Designing a minibinder for a PqqD family protein

The target is a PqqD family protein from Bacteroidota: MNNMKNFTISNKGVAFENFIDEIVVVNLPIGYYYSLKGSARALFLHIVNGSNREILSKFIVSNFEVTMEDAVSAAEDFITKLDGHNLLVETMNVEDIIPNEMIERTPFDIPTIEIYDDMKELLSLDPIHDVDSVQGWPLKK

The starting binder: MKETKSEKLLRLIRRIGKEAGIEFEESDTVEEAMEKFLRYLEEQGDPEKARLLLKIFYVLARYDGYLDPDFFRFEELLR

Structure prediction before any mutation:
């Protein structure tokens, strides 16, 4: 599947907050939520400002103790996961990576996204995002 | 919409907390409901799930545009 060249985090029913140790994401159209920690958190925050495959790979190498080859692979896998959940949208705005020799690179963990669907009914039936909600009781799955 | 943002927030807290087994009173304010949720964390022994539920609630409140000063205290309490 060909993906958009430049992307950012979707603003179509996708909400997130950056907490001290994780980003929590809610995908309201499908009722899923996610937790991103460590390298995944860092990659997500970078993508918020607009990115692409090349820029994300540069970001990874600049901030983590990893080869460019492994960074390219990790970037591709991470982008594919986000796109598979409709968490990315096209953008014209990207921020290139400016080299900074003073940045201390940290150990690289494989970026993973914890995925949860156990509140799907609650999130799907919340009147905040269901302006035409059914009068009365929520339906079971 | 006939609900204020504060009422929506309280309803969300109640729905999430009820799934966790928390008993709320009709007169509970947002702050009182949050305090009961924190007490549940201390008593039930599943603090990781409860903290995640509070973070989801915070995300939804921010998404809907509800910004109560107590939300910054709520965020601090998640740590």
């Amino acid at each position: 599947m060909n993906n958009m060249k430049n992307f950012t985090i979707s603003n179509k029913g996708v909400a997130f907050e950056n907490f001290i140790d994780e980003i929590v994401v809610v995908n309201l159209p499908i009722g899923y939520y996610y937790s991103l920690k460590g390298s995944a958190r860092a990659l997500f925050l970078h993508i918020v400002n607009g990115s692409n495959r090349e820029i994300l790979s540069k970001f990874i190498v600049s901030n983590f103790e990893v080869t460019m080859e492994d960074a390219v692979s990790a970037a591709e896998d991470f982008i594919t996961k986000l796109d598979g959940h409709n968490l990315l949208v096209e953008t014209m705005n990207v921020e290139d990576i400016i080299p900074n020799e003073m940045i201390e690179r940290t150990p690289f963990d494989i970026p993973t996204i914890e995925i949860y669907d156990d509140m799907k009914e609650l999130l799907s039936l919340d009147p905040i995002h269901d302006v035409d909600s059914v009068q009365g009781w929520p339906l079971k799955k | 919409m006939k609900e204020t943002k504060s009422e929506k927030l309280l309803r969300l807290i109640r729905r999430i907390g009820k799934e966790a087994g928390i008993e709320f009173e009709e007169s509970d304010t947002v702050e009182e409901a949050m305090e009961k949720f924190l007490r549940y964390l201390e008593e039930q022994g599943d603090p990781e799930k409860a903290r995640l539920l509070l973070k989801i609630f915070y995300v939804l409140a921010r998404y809907d545009g509800y910004l109560d000063p107590d939300f910054f205290r709520f965020e601090e309490l998640l740590r």

Every structure and outcome here reflects a computed view of the interface, not a measurement.

1. What do I56K, Y58D and R79F do to the starting binder? They are predicted to weaken binding greatly and are discarded. Originally, binder I56 rests on target Y33, Y58 on target E17 and F19, and R79 on target I20. The candidate cannot be placed reliably, so its contacts are unknown, but putting charges at two packing positions of helix 3 is a plausible cause.

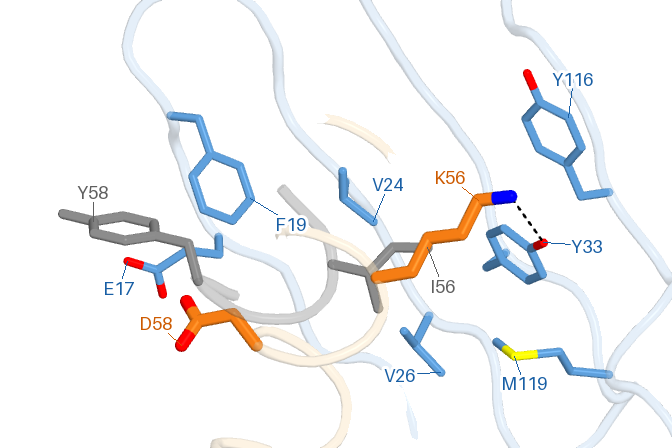
I56K and Y58D near target E17, F19 and Y33, with old side chains gray, new ones orange and target residues blue. These views use one predicted model apiece and draw its polar contacts as dashes; the text counts only contacts that most of the models share.

2. How do L12I and D46H fare? This pair is predicted to strengthen binding, and the candidate becomes the working design. The binder shifts, and its residue 12, in helix 1, trades target I128 for L122 and L125. Binder F57 also reaches target L122, and binder R15 leaves it to pair with target E121. Loop position 46 has no lasting contact in either form, so L12I is the likelier contributor, though it is not tested alone.

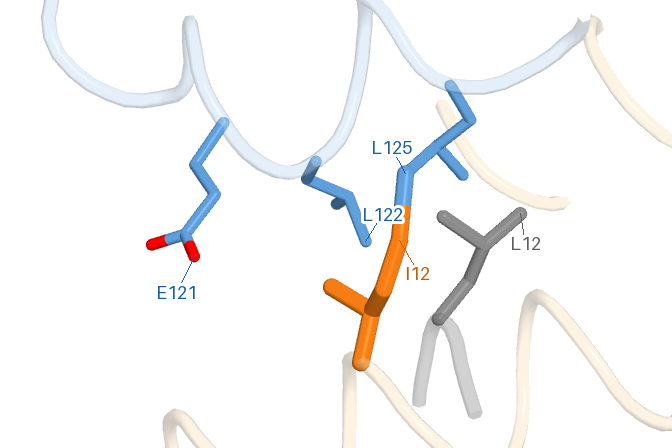
L12I near target E121, L122 and L125, with the old binder overlaid on the new pose.

3. What follows from K2P and I56L? They are predicted to improve binding, and both are kept. In helix 3, I56 touches only target Y33, whereas L56, in a shifted pose, meets target V26, Y33, M119 and L123. Leucine branches farther from the backbone and may fit this hydrophobic patch better. Binder position 2 stays off the interface, although an indirect effect of proline is possible.

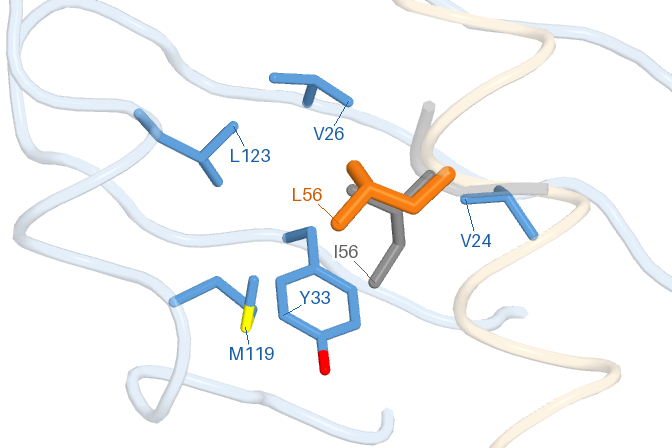
I56L near target V26, Y33, M119 and L123, with the old binder overlaid on the new pose.

4. What about L41I, D64L and L67D? Predicted binding strengthens, and all three join the working design. Binder residue 41, in helix 2, lets go of target L139, the new L64 grazes target I128, and loop residue 67 remains unengaged. These contacts explain little. The gain may come from an accompanying shift, in which binder R11 pairs with target D126 and binder R15 settles on target M119 and L122.

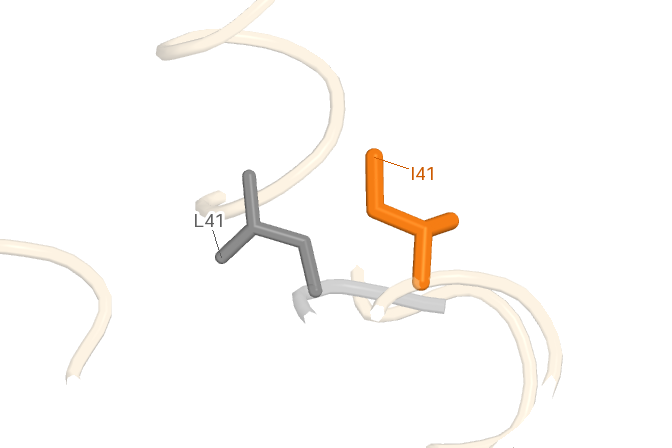
L41I, with the old binder overlaid on the new pose and no target residue near enough to draw.

5. Do K8E and I16L, both in helix 1, make a difference? Predicted binding is about the same, so neither is kept. Binder K8 lies against target I128, while E8 hydrogen-bonds to its backbone, perhaps an even trade. Binder L16 covers target M119 and L122 as the similarly hydrophobic isoleucine does.

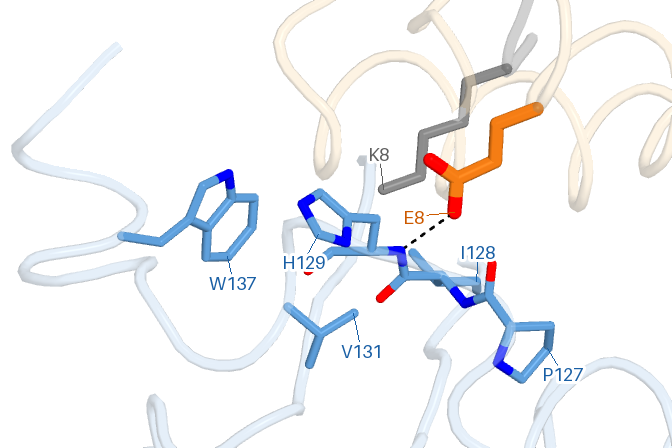
K8E beside target P127, I128 and H129.

6. What happens with K8E, R11Y and R15E? They are predicted to leave binding much as it is, and the working design stands. Binder E8 moves from target I128 to P127, Y11 swaps a salt bridge with target D126 for packing against L122 and L125, and E15 holds target L122 but loses M119. These positive charges on helix 1 appear dispensable.

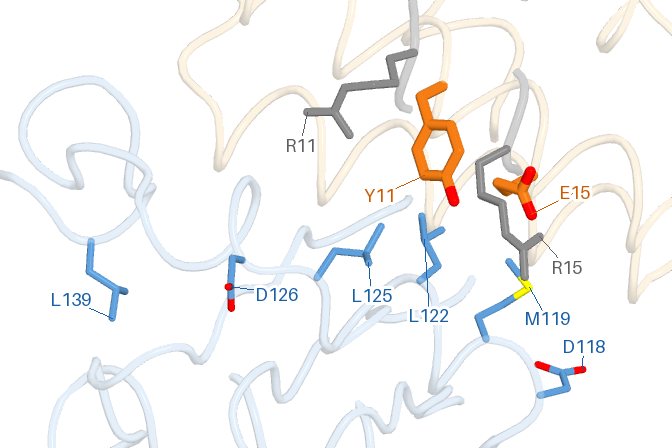
R15E and R11Y near target M119, L122, L125 and D126.

7. How does R15E fare alongside E3M? Binding is expected to change little, and the edits are dropped. Binder loop position 3 has no stable partner before or after. Binder E15 again retains target L122 without M119, suggesting that arginine's longer reach adds little.

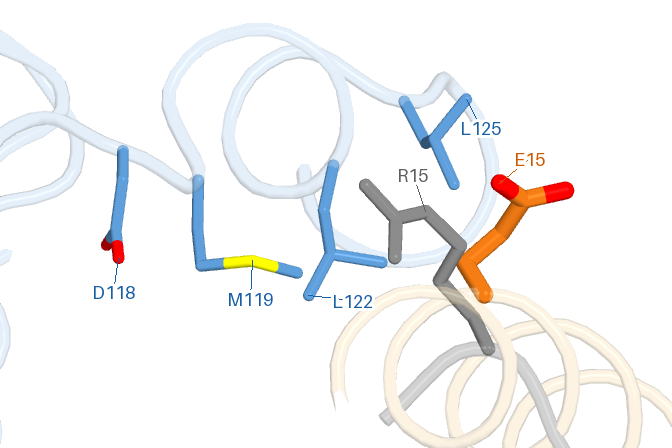
R15E near target D118, M119 and L122.

8. What is the effect of L56V and Y63Q? They are predicted to impair binding and are set aside. Binder V56 keeps target Y33 but no longer reaches M119, while binder Q63 keeps target A15 but loses L28. Both helix 3 side chains shrink and give up hydrophobic contact, so either could be responsible.

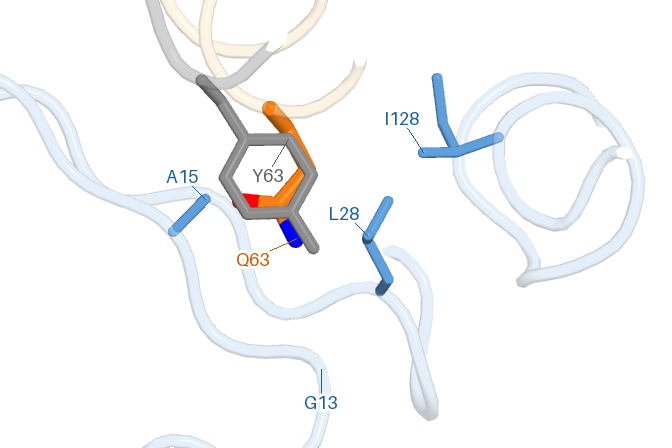
Y63Q near target A15 and L28.

9. What comes of combining R11Y and I16L? Predicted binding holds steady, and the working design is unchanged. Binder Y11 leans on target L122 in place of the salt bridge to D126, and binder L16 preserves the contacts with target M119 and L122. The ring's packing may offset the lost charge pair.

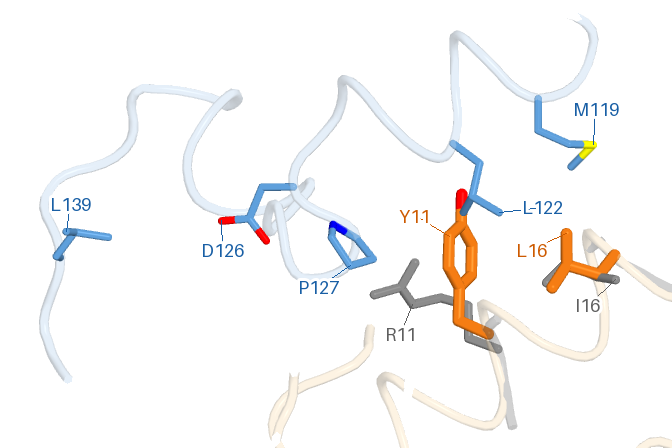
I16L and R11Y near target M119, L122 and D126.

10. And K8E with R11Y? No clear change in binding is predicted, so neither is adopted. Binder E8 leaves target I128 to hydrogen-bond with W137, and binder Y11 leaves target D126 for L122 and W137. Their partners vary between candidates, which suggests that this end of helix 1 has several comparable arrangements.

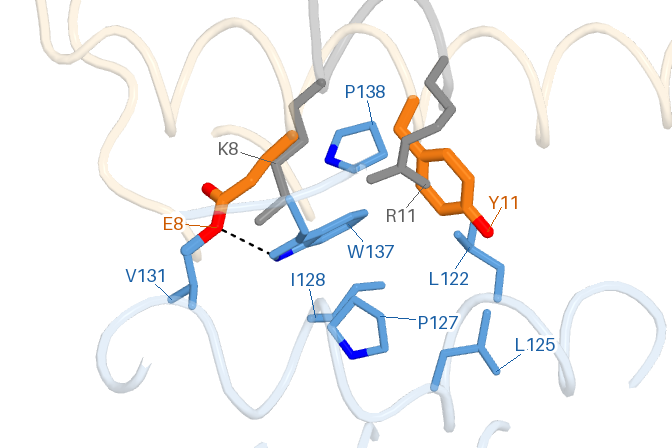
R11Y and K8E near target L122, I128 and W137.

11. What do I12H and K49M do? They are predicted to impair binding severely and are rejected. Binder H12 still meets target L122 and I128, but sets a polar ring against these hydrophobic side chains. In helix 3, M49 cannot form lysine's salt bridge with target D118 and only brushes that area. The binder also shifts, and either edit could underlie the loss.

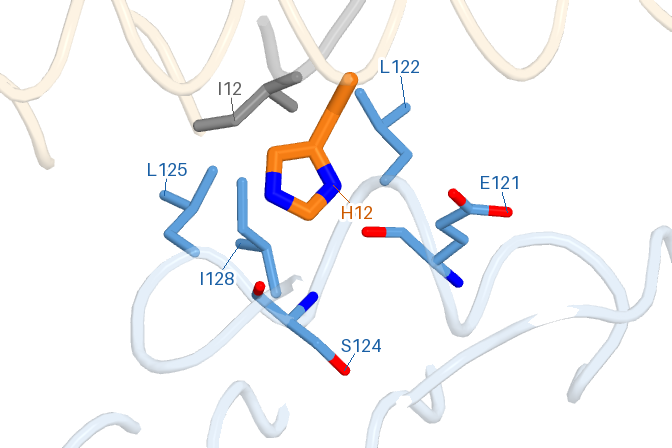
I12H near target E121, L122 and I128, with the old binder overlaid on the new pose.

12. How does a candidate with M1T, L53F and R79W compare? Its predicted binding is much weaker, and it is discarded. Binder position 1 stays clear of the target. In helix 3, L53 only skims target Y33 and M119, whereas F53 presses on M119. The binder's terminal W79 leaves target I20 for F19 and a hydrogen bond to the N18 backbone. Despite these new contacts, the added bulk may disturb helix 3, since binder L52 loses target V24.

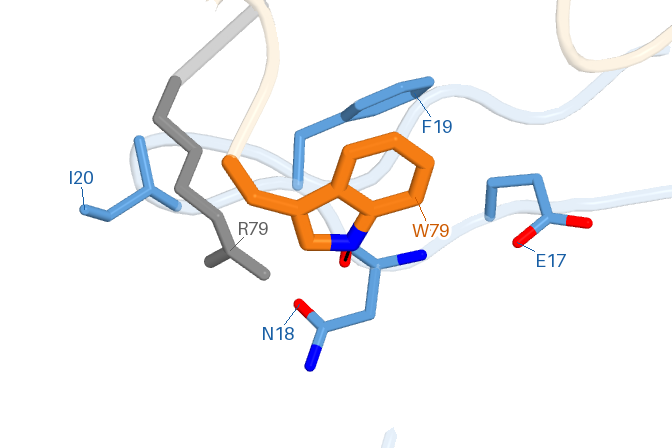
R79W near target N18, F19 and I20.

13. What results from R15E and R62K? They are predicted to leave binding essentially unchanged and are not carried forward. In helix 3, K62 preserves both the packing and the salt bridge with target E17, so either long, positive side chain seems to serve. Binder E15 keeps target L122 and gives up M119, as before.

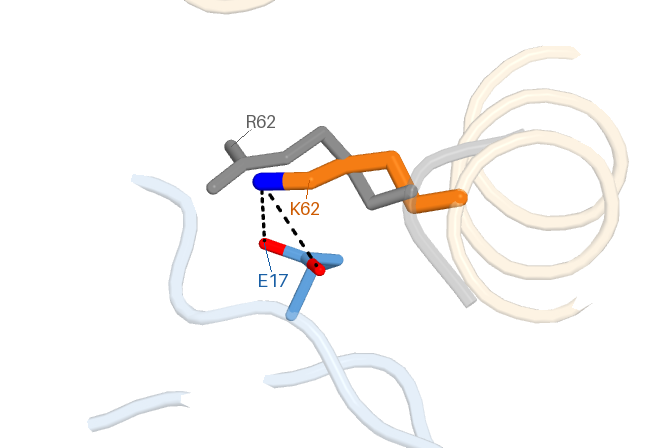
R62K beside target E17.

14. How do L60F and R62N affect the interface? Together they are predicted to weaken binding sharply, so the working design stays. Binder N62 reduces the salt bridge with target E17 to a neutral hydrogen bond. Binder F60 adds target L28 to V26 and L123, yet binder I12 loses target L122. Lost charge and crowding by the ring may both contribute.

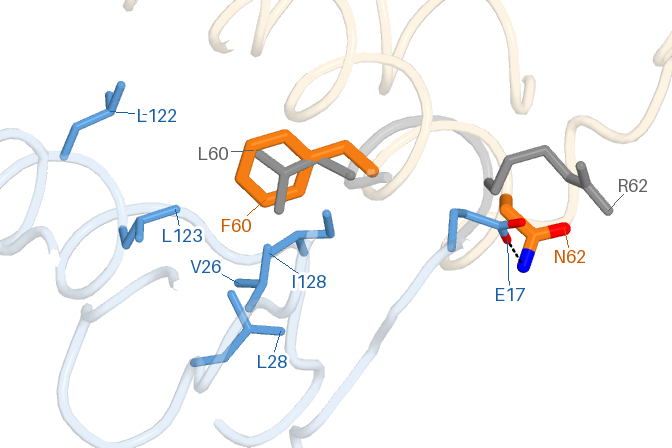
L60F and R62N near target E17, V26, L28 and L123.

15. What about I16W, Y63N and L78F? These edits are predicted to impair binding and are dropped. The pose moves, binder W16 loses isoleucine's hold on target M119 and L122, and binder N63 scarcely reaches target A15 and L28. In helix 4, F78 stays on target F19. As in candidate 8, a smaller polar residue at 63 accompanies a loss, but neither candidate isolates it.

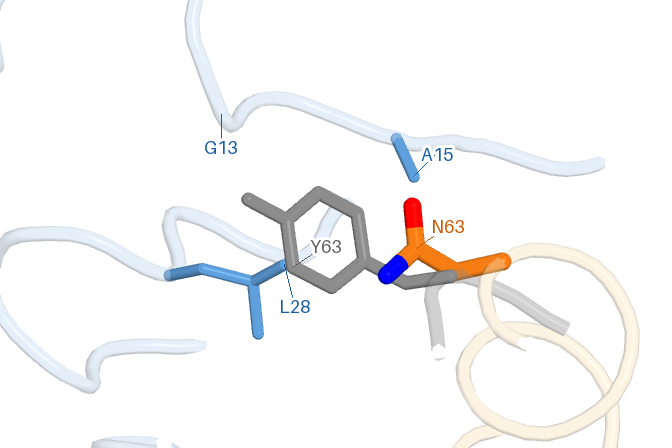
Y63N near target G13, A15 and L28.

16. What happens when E48D accompanies R62N? Binding is predicted to weaken, and neither edit is kept. The shorter binder D48 loses the salt bridge with target K37, and binder N62 again offers target E17 a hydrogen bond without a charge. Helix 3 thus gives up a charge pair near each end, which probably loosens it.

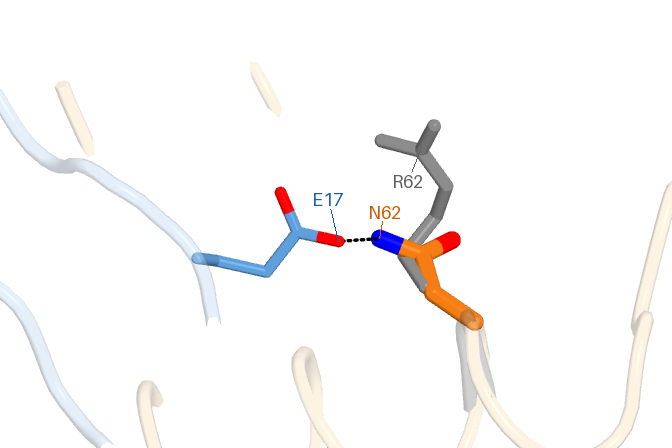
R62N beside target E17.

17. What is the effect of L52A and R79L? They are predicted to impair binding greatly and are discarded. Binder L52 nestles against target V24, Y33 and Y116, none of which alanine holds. Binder L79 loses target I20, and the pose shifts. Uncovering the hydrophobic patch is a likely cause, though the two effects cannot be separated.

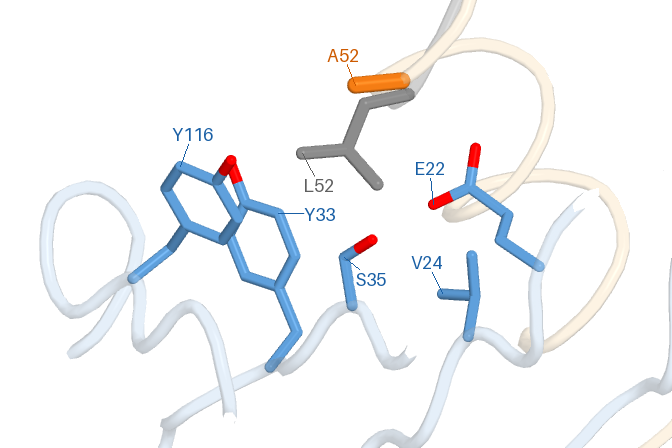
L52A near target V24, Y33 and Y116.

The best design is candidate 4, which carries K2P, L12I, L41I, D46H, I56L, D64L and L67D. Its interface is modelled with confidence, and it is predicted to bind far better than the starting binder.

Its sequence: MPETKSEKLLRIIRRIGKEAGIEFEESDTVEEAMEKFLRYIEEQGHPEKARLLLKLFYVLARYLGYDDPDFFRFEELLR

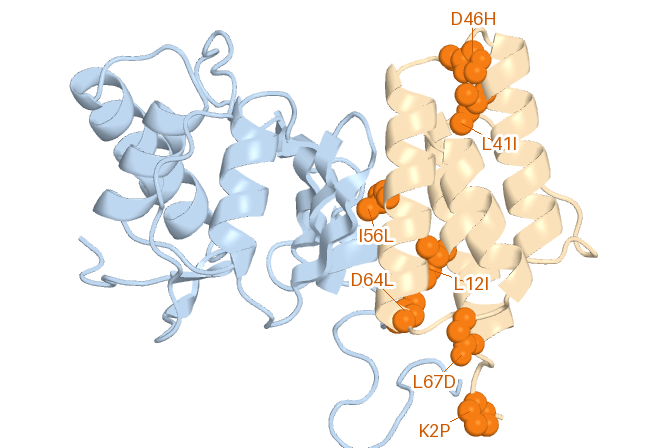
The final complex, with the target pale blue, the binder pale orange and side chains that differ from the start as orange spheres.

The predictions favor a binder that lays helix 3 across the target's strands. Its hydrophobic core is leucine at 52, 56 and 60 and valine at 59, covering target V24, V26, Y33 and their neighbors, with binder Y58 on target F19 and binder Y63 on target A15 and L28. Around these, they favor long, complementary charges: binder E48 for target K37, K49 for target D118, R51 and K55 for the target's D21 and E22 patch, and arginine or lysine at 62 for target E17. Binder positions 51, 55 and 59 are never edited, so their roles rest on contacts alone.

On helix 1, the predictions favor isoleucine at 12 and isoleucine or leucine at 16 against target L122, while 8, 11 and 15 tolerate the edits tried. They disfavor candidates that shrink binder positions 52, 56 or 63, put polar or charged groups at 12, 56 or 58, remove the salt bridges at 48, 49 or 62, add large rings at 16, 53 or 60, or replace R79, although each of these cautions comes from edits made in combination.